# Side-chain recognition at an NFACT domain surface

The binder, a 66-residue miniprotein, covers a patch of the NFACT RNA-binding domain-containing protein from Opisthokonta. Its second and third helices lie across a target helix, several strands and their adjoining loops, where nonpolar side chains mingle with polar and charged ones. All structures and binding effects described here come from computation, not from experiment.

Target sequence: MYTAYDPPVTIYMGRDKVENEDLIKYAWPQDVWFHVDKLSSAHVYLRLPECIASWESIPEPLLIDCAQLVKANSIEGNKKDNLTIIYTPGSNLKVKRIYVPKRENPIVNRLNKTKVEREVDHEAERIERIKKENVVKRAAAAQKKKADAELAKAREAEKVARSYDSLFSHDDYEDDGQKKSIRELEDDFM

Starting binder: SFMAQFVRNEEDLRFYRLLRRLFRRRYRRARRRAAEAGEELDLEDVRDYLRMLRLMFEDHLAQRDQ

In silico complex, binder last:
């Protein structure tokens, strides 16, 4: 596990075949995968923080850090200049490329100083993320239910006020056929 | 398929199935998003993604043979 950028961003590199499978199997939607194009490669995963809203908005210094880390840890790729590194987000099928002319030792050495060899249970981290997201989802749903209930009360009060107004006018039969057809459309779409 | 012909054991089969399941899930999502936006899915993006998955499977095979 490596750390880069300010505020700090976590970068994973699979230690072995087993961790590489776990990183894929338990990937987060905000994980971005890096690999040397057309060669055998180390597997590097950037876990985007909330402050980077889109994989298309990754700051170039962070992209360069990930690309250098991939190159430096790839057996053949480390020996070659003029590499293309491909990267793709967990959320779609798009692939982008970043060009690495040569290994930049100041970058690689800085990243290596952040290295922490920690056993990470990627399944447990995914479960914990989902639990936290579910808490946020439940809170948002409860707030929406409250807002919908308040709106319904306001609409009912307005309806009652209009009802009093119609008591003082001659009867026009109100046609609610439009409400019925909207409900039918909603049912068809839902 | 290309990857399936190199499967020799349970470990290879598990990893192949993982990559296939990952691709199918992401492909369905990408197709749905494109349809919702009134766009067509770019087949070059799909091909690039599959090529990346092939590279990752080849890395797995190389580690098996060490």
């Amino acid at each position: 596990m490596y750390t880069a950028y300010d505020p700090p961003v976590t970068i994973y590199m699979g230690r072995d075949k087993v961790e590489n499978e776990d990183l894929i199997k338990y990937a987060w939607p905000q994980d971005v995968w890096f690999h040397v194009d057309k060669l055998s490669s180390a597997h590097v995963y950037l876990r985007l923080p909330e402050c980077i809203a889109s994989w298309e908005s990754i700051p170039e210094p962070l992209l360069i850090d990930c690309a250098q880390l991939v190159k430096a840890n790839s057996i053949e790729g480390n020996k070659k200049d003029n590499l293309t590194i491909i990267y793709t987000p967990g959320s779609n099928l798009k692939v982008k490329r970043i060009y690495v002319p040569k290994r930049e030792n100041p970058i690689v050495n800085r990243l290596n100083k952040t290295k922490v060899e920690r056993e990470v249970d990627h399944e447990a981290e995914r479960i914990e993320r989902i639990k936290k997201e579910n808490v946020v989802k439940r809170a948002a749903a409860a707030q929406k239910k409250k807002a919908d209930a308040e709106l319904a009360k306001a609409r009912e009060a307005e309806k009652v006020a209009r009802s009093y107004d119609s008591l003082f006018s001659h009867d026009d039969y109100e046609d609610d056929g439009q409400k019925k057809s909207i409900r039918e459309l909603e049912d068809d779409f839902m | 398929s290309f990857m399936a012909q190199f499967v020799r054991n349970e470990e290879d089969l598990r990893f192949y199935r993982l990559l296939r399941r990952l691709f199918r899930r992401r492909y369905r999502r990408a197709r749905r998003r494109a349809a919702e936006a009134g766009e067509e899915l770019d087949l070059e993006d799909v091909r690039d993604y599959l090529r990346m998955l092939r590279l990752m499977f080849e890395d797995h095979l190389a580690q098996r043979d060490q």

Substitutions are always in the binder. Each candidate is made from and compared with the reference, the best design so far, which is initially the starting binder.

## p.Arg29Leu, p.Arg51Gly and p.Asp59Thr

In helix 2, Arg29 grazes target Ser91. In helix 3, Arg51 lies near the like-charged target Arg97, while Asp59 hydrogen-bonds to target His35, Ser40, His43 and the Ser41 backbone. Together, the substitutions are predicted to be harmful. Leu29 and Gly51 make no lasting contact, and Thr59 keeps only its bond to His35 while resting against Ser40. The thinner polar network is a plausible cause, though not an isolated one.

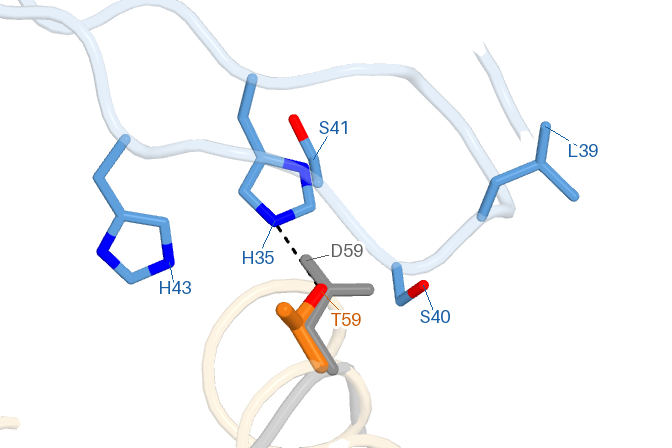
At p.Asp59Thr, the old side chain is gray, the new one orange, and target His35, Leu39, Ser40, Ser41 and His43 blue. Throughout, dashed lines are the polar contacts of just the one model drawn; only those that persist from model to model count as bonds in the text.

## p.Gln63Glu

Gln63, in the loop after helix 3, brushes target Lys17 and Asn20. Adding a charge is predicted to be harmless, and the reference stays. Glu63 hardly reaches Lys17, probably too loosely for a useful salt bridge.

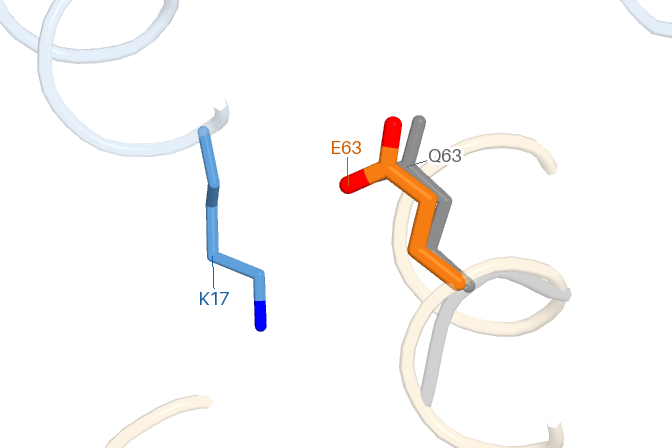
The p.Gln63Glu substitution is shown with target Lys17.

## p.Arg33Asn, p.Leu55Ile and p.His60Trp

Arg33 in helix 2 hydrogen-bonds to the backbone of target Ser91. In helix 3, Leu55 rests on target His35 and Lys38, and His60 has no steady partner. This candidate's changes are predicted to be harmful. Trp60 gains packing against target Lys17 and Glu21, but Asn33 loses the hydrogen bond and Ile55 leaves His35. The losses may outweigh the gain.

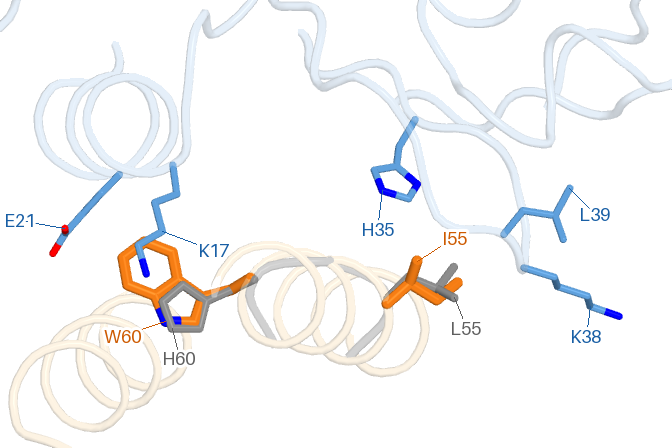
Target Lys17, Glu21, His35, Lys38 and Leu39 accompany p.Leu55Ile and p.His60Trp.

## p.Tyr27Val

Tyr27 in helix 2 leans on target Leu93. Shrinking it is predicted to be harmless, without displacing the reference. Val27 still meets Leu93 and also touches Ile182 in the target's C-terminal tail, suggesting that a modest nonpolar group suffices.

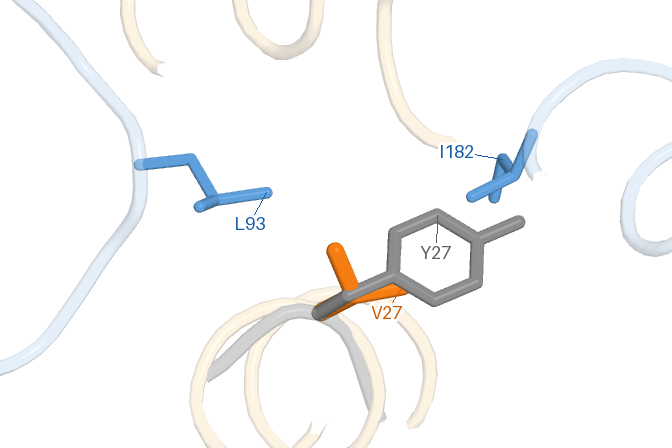
The p.Tyr27Val site appears with target Leu93 and Ile182.

## p.Phe15Ile, p.Asp59Glu and p.Gln63Met

Phe15 in helix 2 covers target Glu21 and Ile24, Asp59 holds its polar network, and Gln63 skims target Lys17 and Asn20. The combination is predicted to be very harmful. Glu59 keeps the hydrogen bonds and Met63 lies against Lys17, but Ile15 loses Ile24, and binder Leu22 parts from target Trp33. The smaller residue at 15 or the longer acid at 59 may unsettle the neighboring packing.

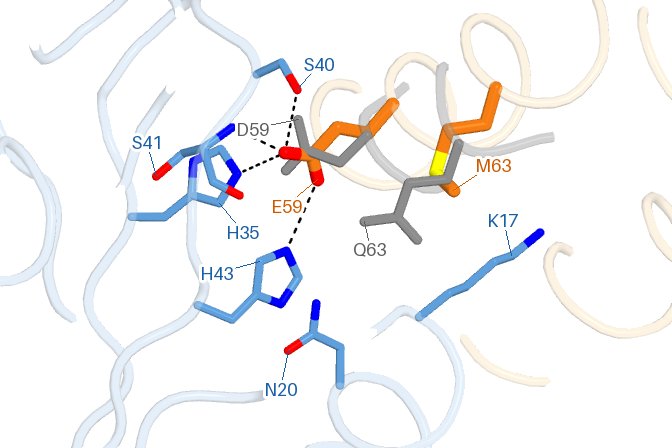
The p.Asp59Glu and p.Gln63Met sites are drawn with target Lys17, Asn20, His35, Ser40, Ser41 and His43.

## p.His60Ser

His60 has no persistent contact with the target. Serine is predicted to be harmless here, leaving the reference in place. It hydrogen-bonds to target Lys17, but such a bond may do little more than replace one to water.

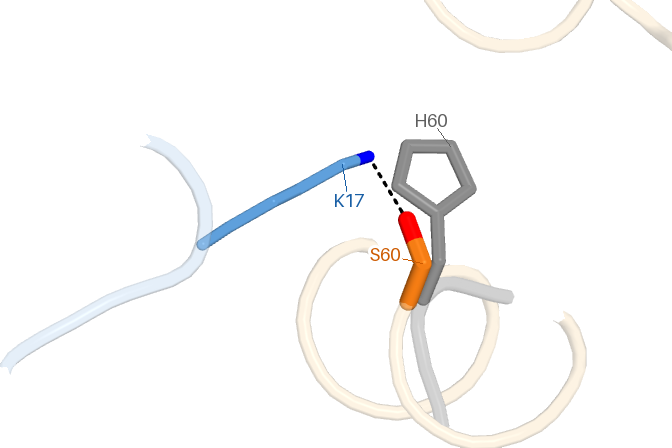
Target Lys17 is shown beside p.His60Ser.

## p.Glu11Asp, p.Tyr27Leu and p.Arg33Asn

Glu11 in helix 2 forms a salt bridge with target Lys17, Tyr27 touches target Leu93, and Arg33 bonds to the target's Ser91 backbone. With no net change, the set is predicted to be harmless and is not adopted. Leu27 contacts target Leu93 and Ile182, and Asn33 keeps the backbone bond this time. The shorter Asp11 only grazes Lys17, so that salt bridge appears dispensable.

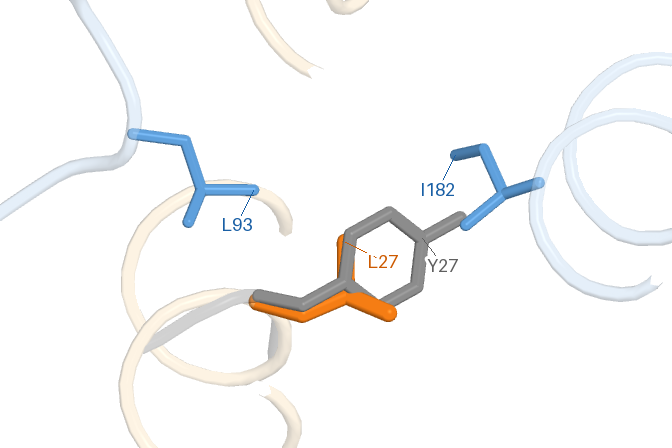
The p.Tyr27Leu site is drawn with target Leu93 and Ile182.

## p.Leu22Ile

Leu22 in helix 2 sits against target Trp33. Its isomer is predicted to be harmless, and the reference stands. Ile22 retains Trp33 and adds target Ile24, apparently serving this nonpolar patch equally well.

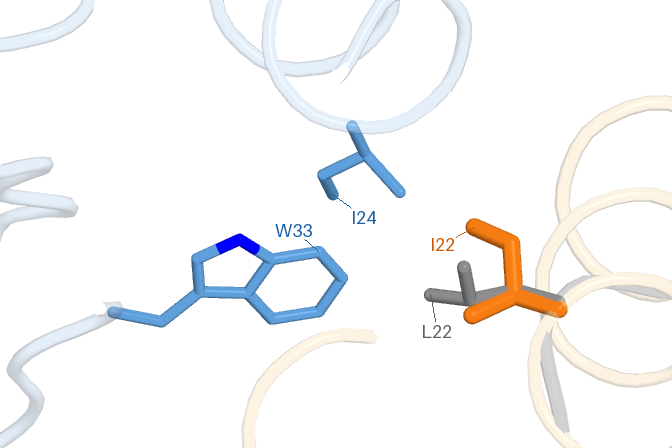
Target Ile24 and Trp33 accompany p.Leu22Ile.

## p.Asp59Gly

Asp59 links target His35, Ser40, Ser41 and His43. Removing its side chain is predicted to be severely harmful. Gly59 makes only a glancing contact with Ser40. The missing hydrogen bonds are the likely cause, although glycine also tends to destabilize helices.

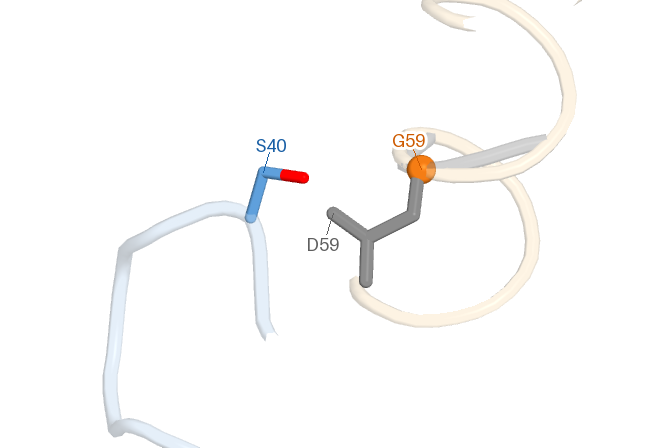
The p.Asp59Gly site is shown with target Ser40.

## p.Leu22Met

Leu22 rests on the indole ring of target Trp33. Methionine in its place is predicted to be harmful. Met22 touches target Ile24 but leaves Trp33. Since the tolerated isoleucine touches both, contact with the ring seems to be what matters.

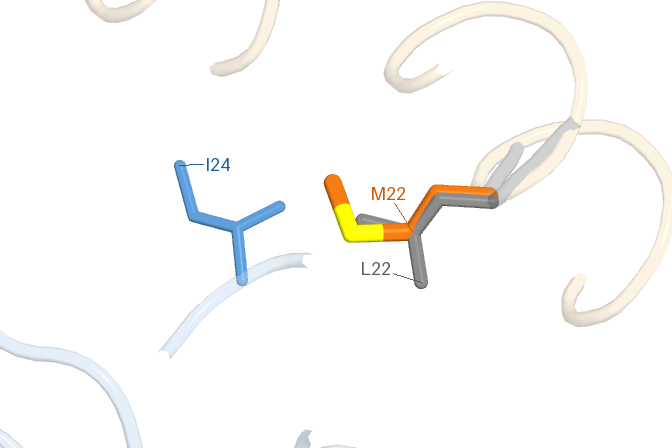
Target Ile24 is drawn beside p.Leu22Met.

## p.Arg51Trp

Arg51 places a positive charge near target Arg97. The exchange is predicted to be harmless, and the reference is retained. Trp51 removes the like-charge pairing, hydrogen-bonds to target Asp37 and lies against target Lys38 and Phe189. The contacts do not explain why no benefit follows.

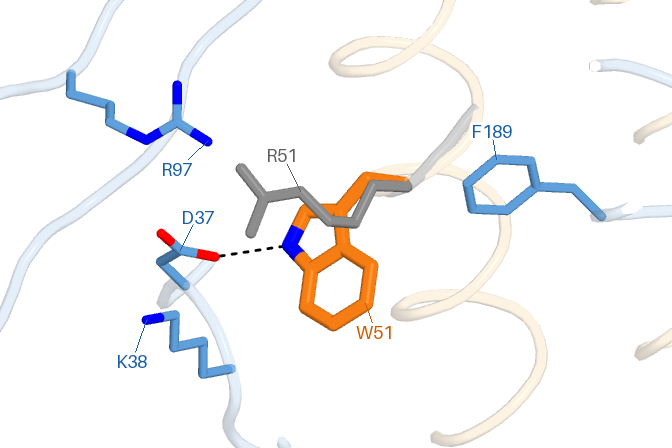
The p.Arg51Trp site appears with target Asp37, Lys38, Arg97 and Phe189.

## p.Leu19Gln, p.Tyr49Phe and p.Leu55Ile

Leu19 in helix 2 brushes target Ile24. In helix 3, Tyr49 covers target Thr88, Leu93 and Val95, and Leu55 meets target His35 and Lys38. These substitutions are predicted to be highly harmful. The candidate cannot be placed reliably on the target, so its contacts are unknown. A polar residue at 19 or a β-branched one at 55 might disturb helix packing, but neither can be singled out.

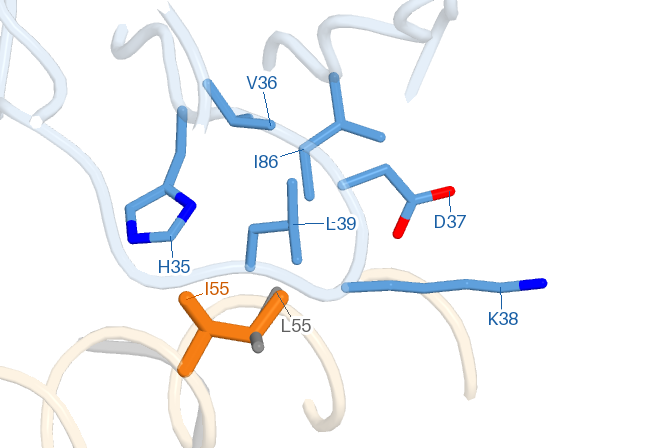
The p.Leu55Ile site is overlaid on the reference near target His35, Val36, Asp37, Lys38, Leu39 and Ile86.

## p.Glu11Asp, p.Phe15Tyr and p.Arg64Glu

Glu11 pairs with target Lys17, Phe15 lies on target Glu21 and Ile24, and Arg64 in the terminal loop has no steady partner. The trio is predicted to be helpful and gives the new reference. Tyr15 preserves the ring's contacts, while neither Asp11 nor Glu64 engages the target. Binder Arg14 now packs against Glu21, its salt-bridge partner, and Asp59 loses its bond to target Ser40. These shifts do not clearly explain the gain, and no one substitution can take the credit.

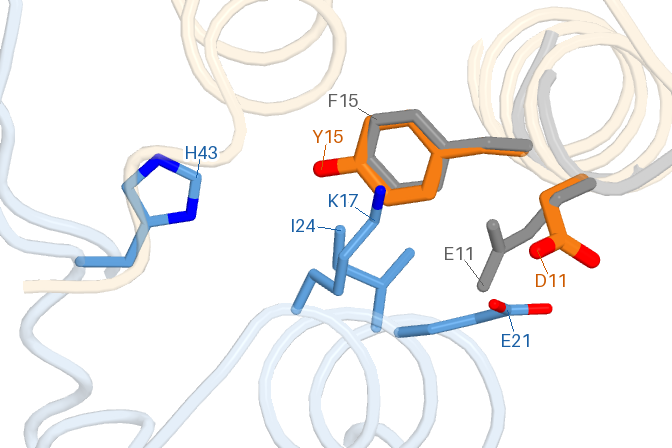
Target Lys17, Glu21, Ile24 and His43 are shown with p.Phe15Tyr and p.Glu11Asp.

## p.Tyr49Val

Tyr49 spans target Thr88, Leu93 and Val95. The smaller valine is predicted to be helpful, and this candidate becomes the reference. Val49 touches only Leu93, but binder Arg26 gains a hydrogen bond to Thr88, and binder Leu19 and Leu22 settle against target Ile24. Although a little packing is lost elsewhere, removing the ring may let helix 2 seat better.

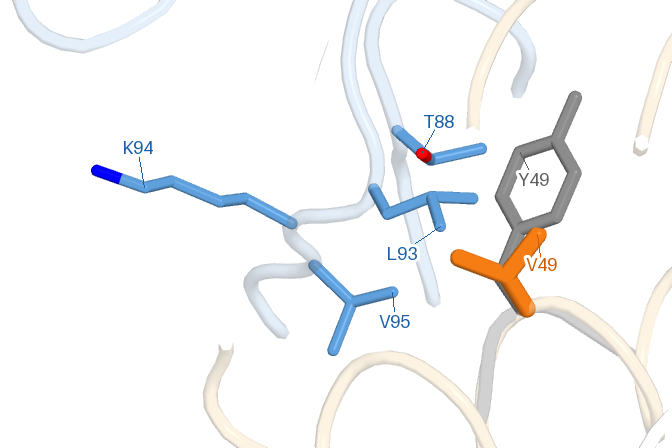
The p.Tyr49Val site is drawn with target Thr88, Leu93, Lys94 and Val95.

## p.Met52Val

In the current reference, Met52 of helix 3 reaches target Trp33, Phe34, His35, Ile86 and Thr88. Shortening it is predicted to be harmful, so the reference stays. Val52 retains only Ile86 and probably leaves a gap that the long, flexible methionine fills.

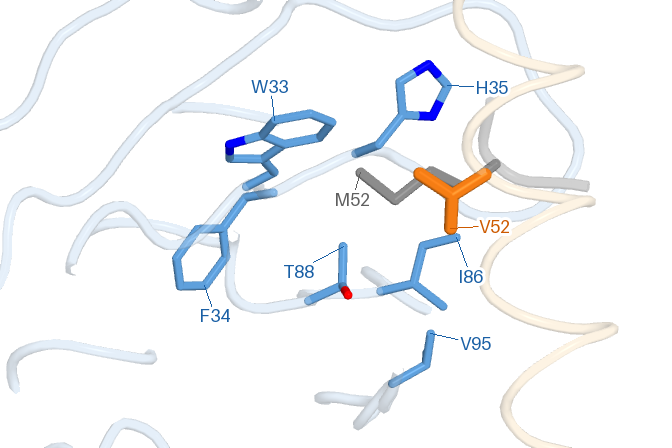
Target Trp33, Phe34, His35, Ile86, Thr88 and Val95 surround p.Met52Val.

## p.Asp59Ser

Asp59 now hydrogen-bonds to target His35, His43 and the Ser41 backbone. Serine is predicted to be strongly harmful and is not kept. Ser59 bonds to His35 and Ser41 but misses His43, suggesting that a hydroxyl cannot match the reach or charge of the carboxylate.

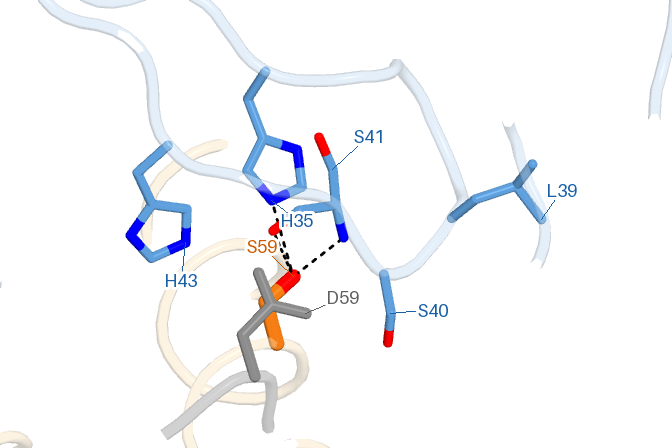
The p.Asp59Ser site appears with target His35, Leu39, Ser40, Ser41 and His43.

## What the target asks of a binder

The best design carries p.Glu11Asp, p.Phe15Tyr, p.Tyr49Val and p.Arg64Glu. It is predicted to be a large improvement on the start, with a confidently modelled interface.

Final binder: SFMAQFVRNEDDLRYYRLLRRLFRRRYRRARRRAAEAGEELDLEDVRDVLRMLRLMFEDHLAQEDQ

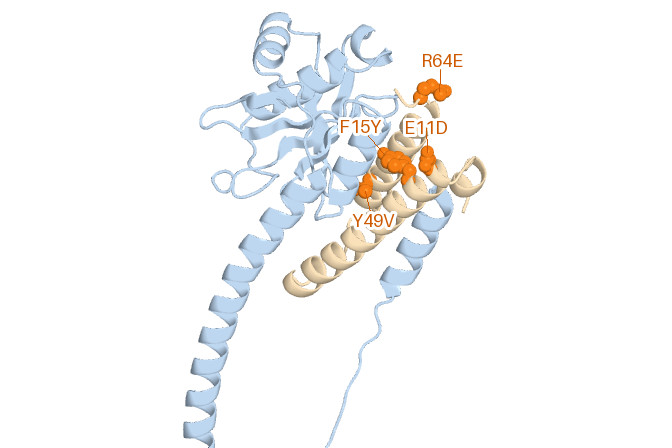
The final complex shows the target in pale blue, the binder in pale orange and the substituted side chains as orange spheres.

The predictions favor aspartate at binder position 59, facing target His35, Ser41 and His43. Every candidate that replaces it fares worse, including one whose glutamate keeps the bonds amid other changes. Around target Trp33, they favor the long methionine at 52 and leucine or isoleucine at 22. Against target Glu21 and Ile24 they favor an aromatic ring at 15, though this position is never varied alone, and beside target Leu93 they favor valine over tyrosine at 49. Binder Arg14, Arg26 and Asp48 supply polar links to target Glu21, the Thr88–Gly90 segment and Arg97, respectively, but remain untested.

Binder positions 27, 51, 60 and 63 tolerate change, and extra contacts there bring no predicted gain. The changes to avoid are shortening residue 52 or 59 and pulling residue 22 away from target Trp33. Isoleucine at 55 also deserves caution, since it appears only in combinations predicted to be harmful.